Designing a nanobody against an Hpt domain-containing protein

A glutamate stands out on the surface this nanobody covers, a negative charge on helices otherwise rich in leucine, alanine and arginine. It belongs to the target, an Hpt domain-containing protein from Burkholderiales.

Target sequence: MPSSIELDAGQLARLRALDRDGRLLGRLATAFEHLLEGQQPRLAAARAEPPDRAALREAMHMLKSATRELGALHLAARCERLEQQDEGLDLHAELASFDTELAALRAALKRMTP

Starting nanobody: QVQLVESGGGSVQAGGSLRLSCAASGSLDFGLLEGWFRQAPGKEREGVAALSRNFGLAYYADSVKGRFTVSLDNAKNTVYLQMNSLKPEDTALYYCAAFKLRWSRGKIKITALYWGQGTQVTVSA

Predicted structure:
Amino acid sequence: MPSSIELDAGQLARLRALDRDGRLLGRLATAFEHLLEGQQPRLAAARAEPPDRAALREAMHMLKSATRELGALHLAARCERLEQQDEGLDLHAELASFDTELAALRAALKRMTP
Amino acid sequence: QVQLVESGGGSVQAGGSLRLSCAASGSLDFGLLEGWFRQAPGKEREGVAALSRNFGLAYYADSVKGRFTVSLDNAKNTVYLQMNSLKPEDTALYYCAAFKLRWSRGKIKITALYWGQGTQVTVSA
């Protein structure tokens, strides 16, 4: 588990004063939801029979970068595996885990929006 | 470690323009957001603009909307702040900043904050 990596109290106070209304992090949360909305057609195609693997790859490419920027490192690594789709990847299991992790991230982001 | 170097500051008359640059180097791995802050004498440091390349988001303080534009040159790893229609109240030391974000245990936290040395902008009436 990562240790608690926090700025010292003085730096945290300076940071909070600079983003006093919380709009920076809240706008990131809103922007992530808009990005995700834009990927929904590709994600739906990825779950069709047969799965549209190219659509999945494109969606995961976009989400990998976005989750990395938010520091969601475990989810970003899953996006990378789903993008690469190497032989032996359990696509169903990876997508199920992706759904669970994404839901958790979205809940955390929702708590950050004003 | 992330190192940030600002440049492009100077003195201009009200109504003029300046372009600030922030070159970033070092450990530029993931989770990094970039922005501009400023501090006038006797005032608290305030956010001016922020950039997210992956979300296509540029945030601007209300006082600079429509006058300032933030942009990124990926090849040079440099963020720019174009400042137009400058006013005396824009006079300040301008800092480039970078923050790392981390999602862990159900929260998104800022885990590091890097500042440049600052570049002075002076706007005469």

All structures and binding changes here are computed, not measured, and reflect how a predictive model judges each variant's interface. Residues are numbered sequentially along each chain, without an antibody numbering scheme.

In the starting binder, Ser52 and Asn54 of the CDR2 loop hydrogen bond to that target glutamate, Glu69. CDR1 lies against target Arg68, while CDR3 lays hydrophobic side chains across the helices. Each design makes substitutions in the baseline, the best binder so far, and is compared with it.

1. The predicted verdict on phenylalanine in place of Trp103 is improved binding. This CDR3 residue keeps its backbone hydrogen bond with target Gly71 and its packing against Ala72, Ala104 and Leu105, and now also touches target Ala108. The smaller ring may settle more easily on this alanine-rich surface. The substitution is carried forward.

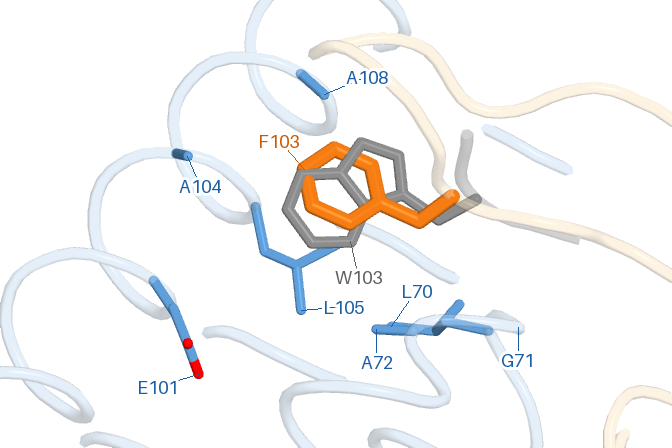
Phenylalanine (orange) in place of Trp103 (gray), with target residues including Gly71, Ala104, Leu105 and Ala108 in blue. Throughout, dashed lines are the polar contacts of just the one model drawn; a bond that most other predictions lack is treated as absent in the text.

2. Applied to the baseline, arginine in place of Ser52, asparagine in place of Phe103 and aspartate in place of Gly106 strongly disfavor predicted binding. The original residues hydrogen bond to target Glu69, Gly71 and Arg111, respectively. The variant cannot be placed reliably, so its contacts are unknown. Losing the ring's hydrophobic packing is a plausible cost, but no single substitution can be blamed.

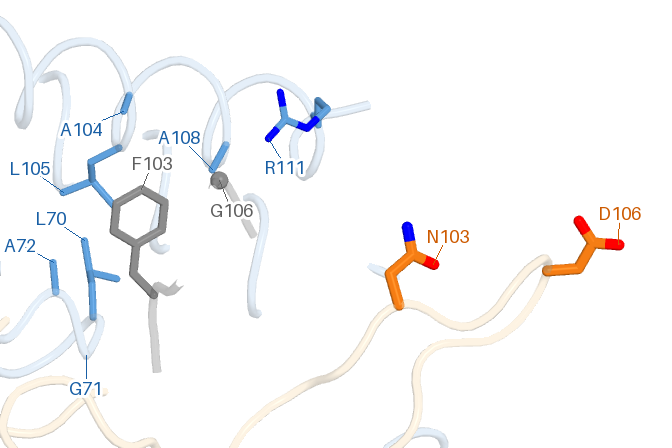
Asparagine in place of Phe103 and aspartate in place of Gly106, laid onto the earlier pose beside target Gly71, Leu105 and Arg111.

3. Glutamate in place of Thr111 appears to have no effect on modelled binding. In CDR3, the threonine only grazes target Ser4 and Ile5, whereas the glutamate makes a backbone hydrogen bond to Ser4. A bond so near the end of a chain, where flexibility is common, may be worth little. The baseline stands.

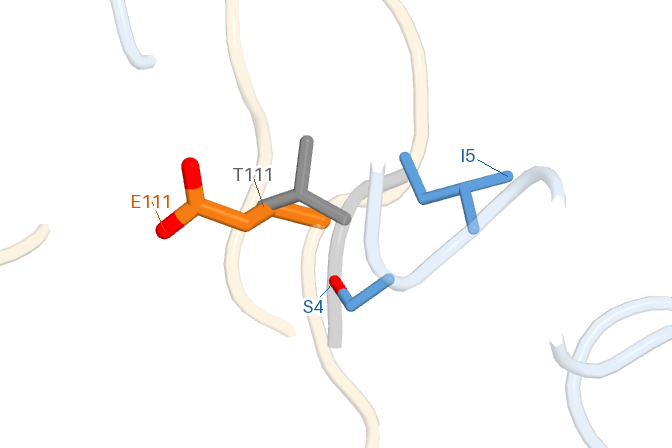
Glutamate in place of Thr111, with target Ser4 and Ile5.

4. Methionine in place of Phe30 seems to leave predicted affinity intact. This CDR1 position trades a faint contact with target Arg68 for packing against target Leu73. A flexible nonpolar chain apparently serves about as well as the ring, and phenylalanine stays.

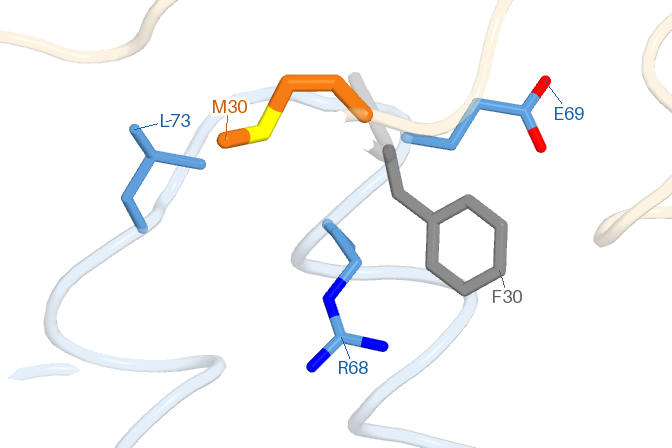
Methionine in place of Phe30, with target Arg68, Glu69 and Leu73.

5. With leucine in place of Arg102, computed affinity is preserved. Both side chains rest against target Leu73 from CDR3. This suggests that the contact uses arginine's hydrocarbon stem and has little need of its charge. The baseline is unchanged.

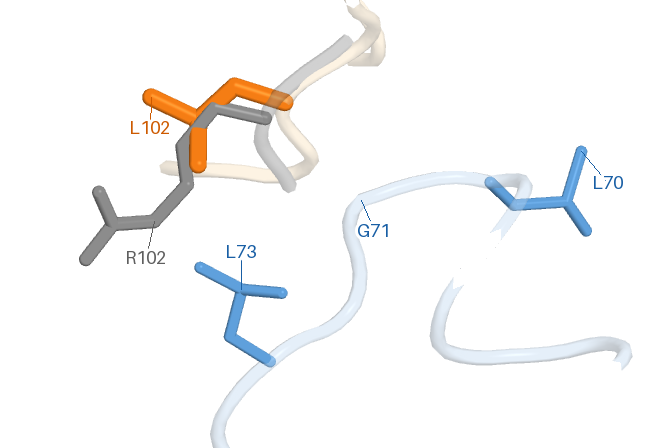
Leucine in place of Arg102, with target Leu70, Gly71 and Leu73.

6. For leucine in place of Phe55, the prediction is improved binding. The CDR2 ring touches target Leu28, Ala31, Phe32, Ala66 and Glu69; leucine keeps the alanine contacts and makes a backbone hydrogen bond to Glu69. Elsewhere, binder Lys109 gains a salt bridge with target Glu6 and binder Leu113 meets target Arg14, while backbone bonds to target Arg68 and Arg27 and a contact with Leu15 disappear. The smaller side chain may let the whole interface reseat. This becomes the baseline.

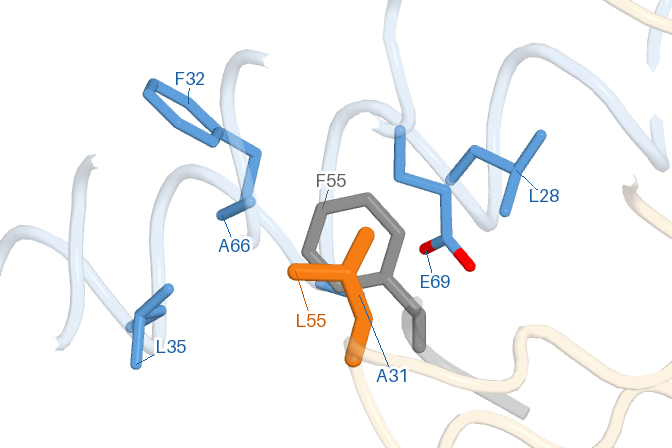
Leucine in place of Phe55, with target Leu28, Ala31, Phe32, Ala66 and Glu69.

7. Applied to the baseline, tyrosine in place of Phe30 is predicted to be neutral for binding. The CDR1 ring still lies against target Arg68 and adds Leu73, but the recently gained contacts with target Glu6 and Arg14 are lost. These changes may offset each other, and the substitution is not kept.

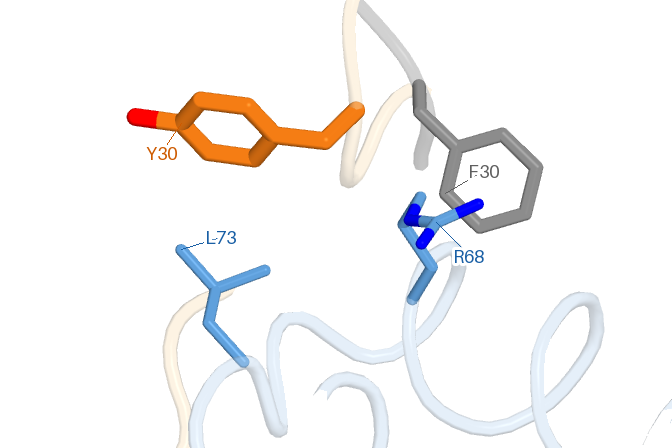
Tyrosine in place of Phe30 near target Arg68 and Leu73, with the old binder laid onto the new pose.

8. Serine in place of Leu101 appears to impair modelled binding. The CDR3 leucine packs against target Leu70, whereas serine hydrogen bonds to that residue's backbone. Binder Gly31 regains its backbone bond with target Arg68, but binder Phe99 leaves target Leu18 and the salt bridge to target Glu6 breaks. The new polar bonds probably cannot repay the lost hydrophobic packing.

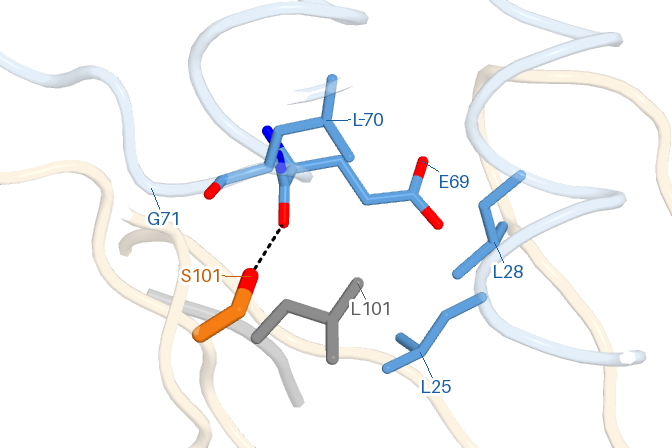
Serine in place of Leu101, with target Leu25, Leu28 and Leu70.

9. Threonine in place of Lys107 seems to leave computed affinity as it is. The CDR3 lysine has no consistent partner, and threonine only brushes target Ala108. Binder Lys109 again loses its salt bridge with target Glu6, here at no evident cost, which suggests that the bridge contributes little. The baseline stays.

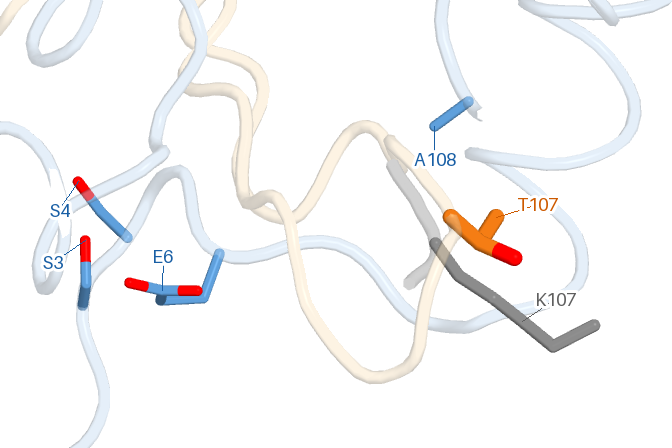
Threonine in place of Lys107, with target Ser4, Glu6 and Ala108.

10. With tryptophan in place of Phe30, lysine in place of Ser52 and tryptophan in place of Tyr59, predicted affinity falls. Binder Trp30 adds contact with target Leu73. In CDR2, Lys52 touches target Glu69 without serine's hydrogen bond, and Trp59 keeps target Leu24 and Arg27 but loses Arg23. The substitutions cannot be separated, though the lysine shows that bringing opposite charges together does not guarantee a salt bridge.

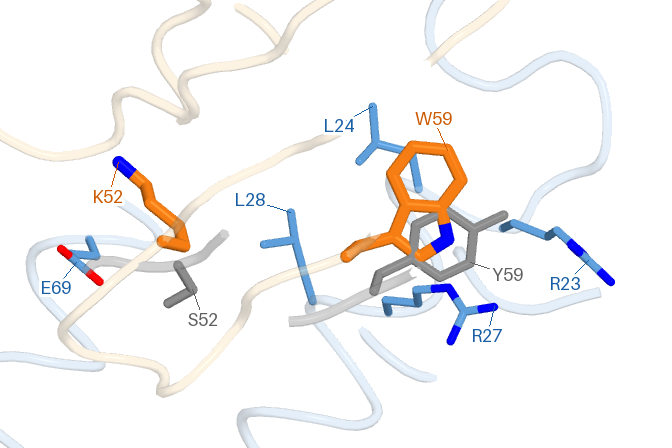
Tryptophan in place of Tyr59 and lysine in place of Ser52, with target Arg23, Leu24, Arg27 and Glu69.

11. The computed verdict on histidine in place of Leu101 is much worse binding. Histidine still touches target Leu70 and adds a hydrogen bond to the backbone of target Glu69, while CDR1 gains backbone bonds to target Arg68. Binder Leu33 and Phe99 lose contact with target Glu69 and Leu24, respectively. These contacts do not explain so large a drop, but, as with serine, a polar group may be costly to bury among leucines.

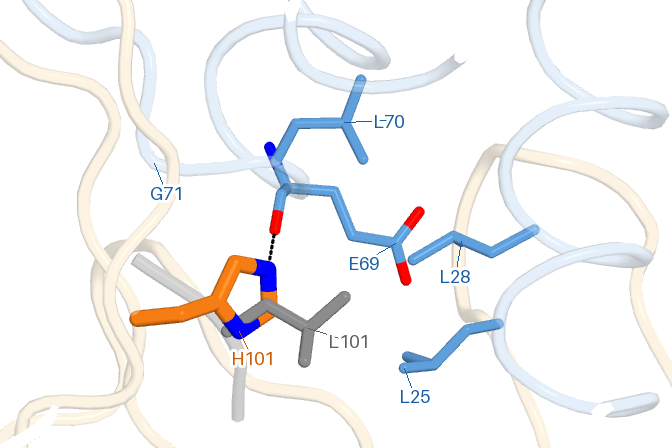
Histidine in place of Leu101, with target Leu25, Leu28, Glu69 and Leu70.

12. Applied to the baseline, leucine in place of Phe99 is neutral for predicted binding. The CDR3 ring covers target Leu18 and Leu24, while leucine just reaches target Leu15. Binder Ile108 picks up target Leu105, which may compensate for the lost packing. Phenylalanine is retained.

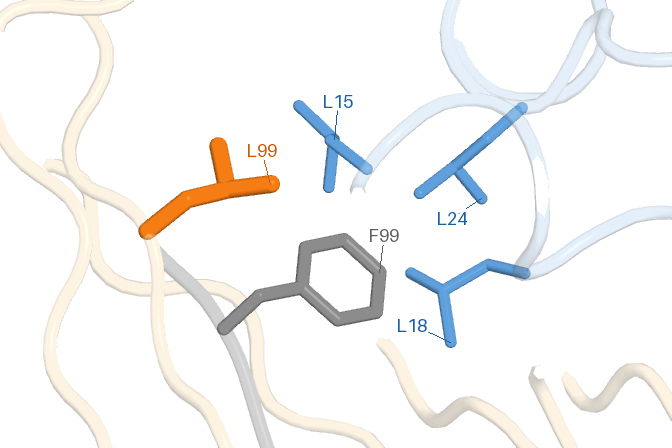
Leucine in place of Phe99, with target Leu15, Leu18 and Leu24.

13. Glutamate in place of Thr111 appears to improve modelled binding. The threonine has no stable contact in this baseline, whereas the glutamate forms a backbone hydrogen bond to target Arg14; the salt bridge to target Glu6 is lost. The same substitution is neutral in design 3, before binder Leu55 is present, so a change in CDR2 seems to alter what CDR3 can reach. Glu111 joins the baseline.

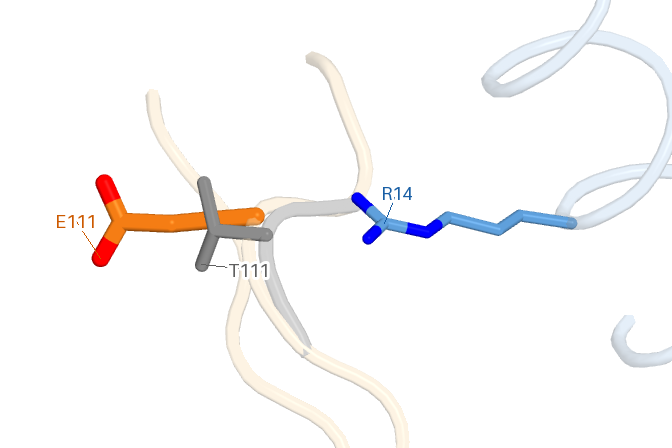
Glutamate in place of Thr111, with target Arg14.

14. Isoleucine in place of Phe99, leucine in place of Phe103 and lysine in place of Glu111 together seem to diminish predicted affinity. Each CDR3 position gives something up: Ile99 loses target Leu18 and Leu24, Leu103 loses target Ala104 and Ala108, and Lys111 loses the bond to target Arg14. Binder Arg45 also comes near that arginine, a possible source of repulsion. Any of these could contribute.

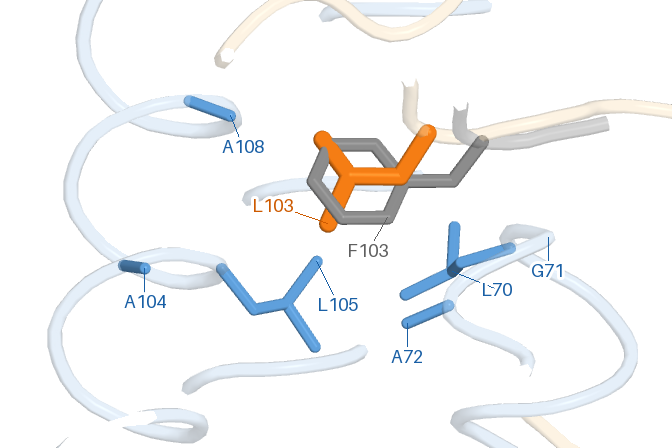
Leucine in place of Phe103, with target Gly71, Ala72, Ala104, Leu105 and Ala108.

15. With aspartate in place of Gly31, expected affinity drops. The CDR1 glycine skims target Arg68 and Glu69, and aspartate presses against Arg68 without forming a salt bridge. The contacts alone do not explain the loss. The loop may need glycine's flexibility, or the added charge may sit poorly near target Glu69.

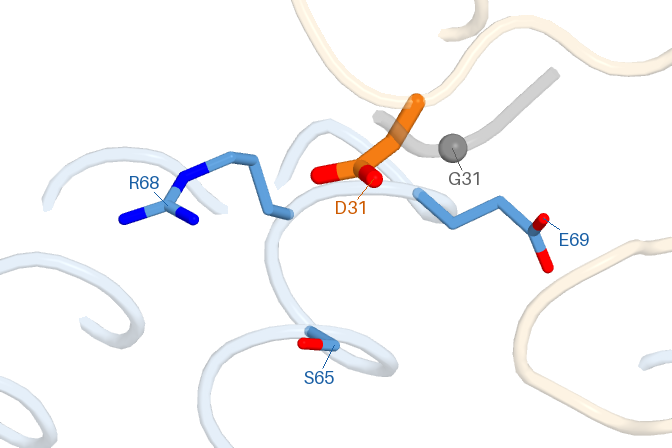
Aspartate in place of Gly31, with target Ser65, Arg68 and Glu69.

16. For alanine in place of Asn54, threonine in place of Ala58 and valine in place of Ile110, the predicted verdict is improved binding. In CDR2, Ala54 gives up a side-chain hydrogen bond to target Glu69 but keeps the backbone bond and packing, and Thr58 still only grazes target Arg27. In CDR3, Val110 retains isoleucine's contacts with target Gln11, Arg14, Leu15 and Leu18. Binder Leu55 gains target Leu28, perhaps reflecting a closer fit, but no one substitution can be credited. All three are carried forward.

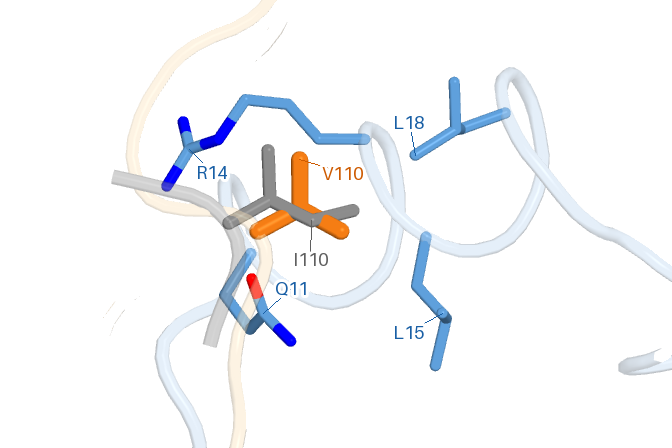
Valine in place of Ile110, with target Gln11, Arg14, Leu15 and Leu18.

17. Applied to the baseline, leucine in place of Tyr59 disfavors computed binding. The CDR2 tyrosine spans target Arg23, Leu24 and Arg27, and leucine no longer reaches Arg23. The binder shifts, and its Val110 loses the backbone bonds to target Gln11 and Arg14. Tyrosine may help set the orientation on which these CDR3 contacts depend.

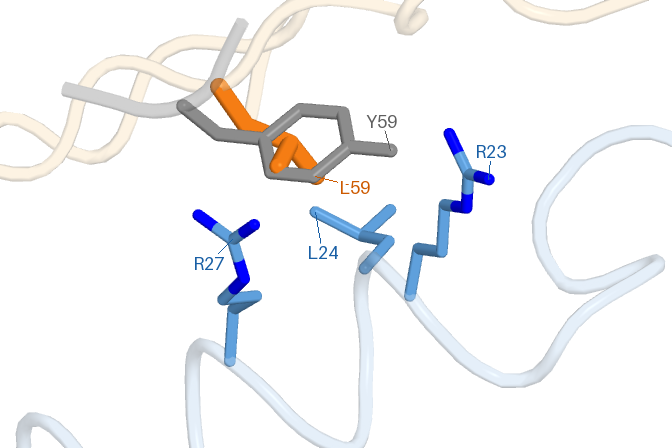
Leucine in place of Tyr59, with target Arg23, Leu24 and Arg27.

18. Isoleucine in place of Leu113 appears to impair predicted binding. This CDR3 position leaves target Arg14 and Leu18 for Gln11, and the pose moves. Despite some new leucine contacts, the binder's framework Glu44 loses its salt bridge with target Arg20, and its Phe99 comes off target Leu18. The two side chains are the same size, so the position of the branch probably matters.

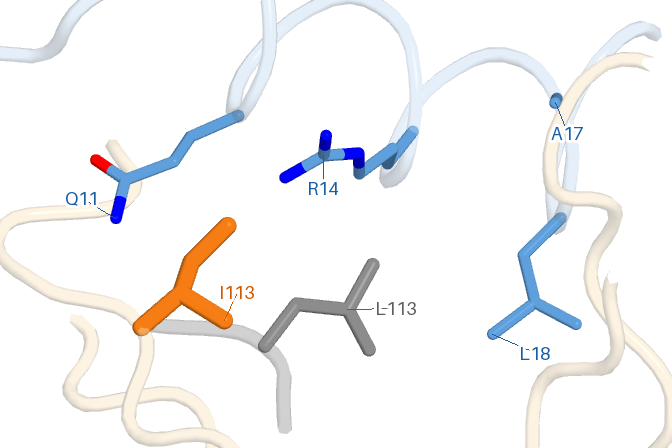
Isoleucine in place of Leu113, with target Gln11, Arg14, Ala17 and Leu18.

19. Isoleucine in place of Phe99 seems to diminish modelled affinity. It keeps target Leu18 but loses Leu24, while elsewhere CDR3 loses contacts with target Leu25 and Gln11. Leucine at this position also gives up target Leu24, without penalty in an earlier baseline, so that loss is an incomplete explanation. Isoleucine's branch next to the backbone may disturb the loop. The baseline is kept.

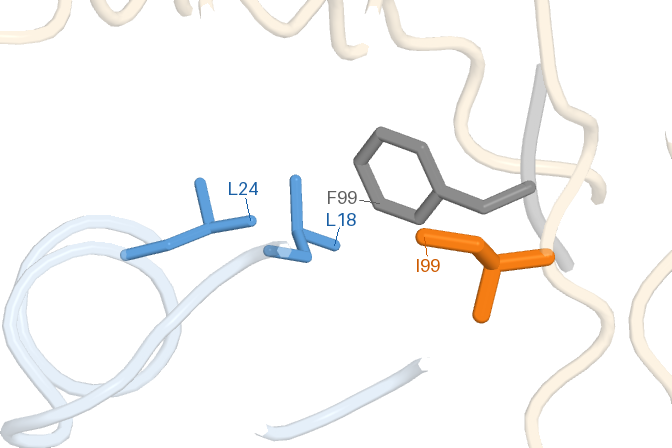
Isoleucine in place of Phe99, with target Leu18 and Leu24.

The best binder overall is design 16, which has a confidently modelled interface and is predicted to bind far better than the starting nanobody. Its new residues are Ala54, Leu55, Thr58, Phe103, Val110 and Glu111.

Final sequence: QVQLVESGGGSVQAGGSLRLSCAASGSLDFGLLEGWFRQAPGKEREGVAALSRALGLTYYADSVKGRFTVSLDNAKNTVYLQMNSLKPEDTALYYCAAFKLRFSRGKIKVEALYWGQGTQVTVSA

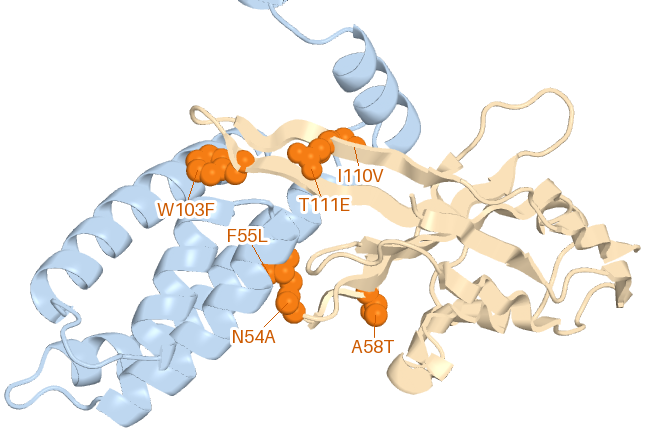
The final complex, with the target pale blue, the binder pale orange and side chains that differ from the start as orange spheres.

Against this target, the predictions favor hydrophobic side chains of well-matched shape over sheer bulk. In the binder, that means phenylalanine at 103 against target Ala104, Leu105 and Ala108, leucine at 55 beside target Ala31 and Ala66, and leucine at 101 against target Leu25 and Leu70. They also favor tyrosine at 59 across target Arg23, Leu24 and Arg27, leucine at 113 on target Arg14 and Leu18, and phenylalanine or leucine at 99.

Around this packing, the favored binder holds target Glu69 with a small hydrogen-bonding side chain, Ser52, and the CDR2 backbone. Its Phe103, Gly106 and Val110 make backbone bonds to the target, and its framework Glu44 and Asp62 pair with target Arg20 and Arg23. Glutamate at binder position 111 helps once Leu55 is present, while positions 30, 102 and 107 tolerate the single substitutions tried.

The predictions argue against polar side chains at binder position 101, aspartate at 31, leucine at 59 and isoleucine at 99 or 113. Long, positively charged side chains at 52 are also suspect, although they appear only alongside other substitutions.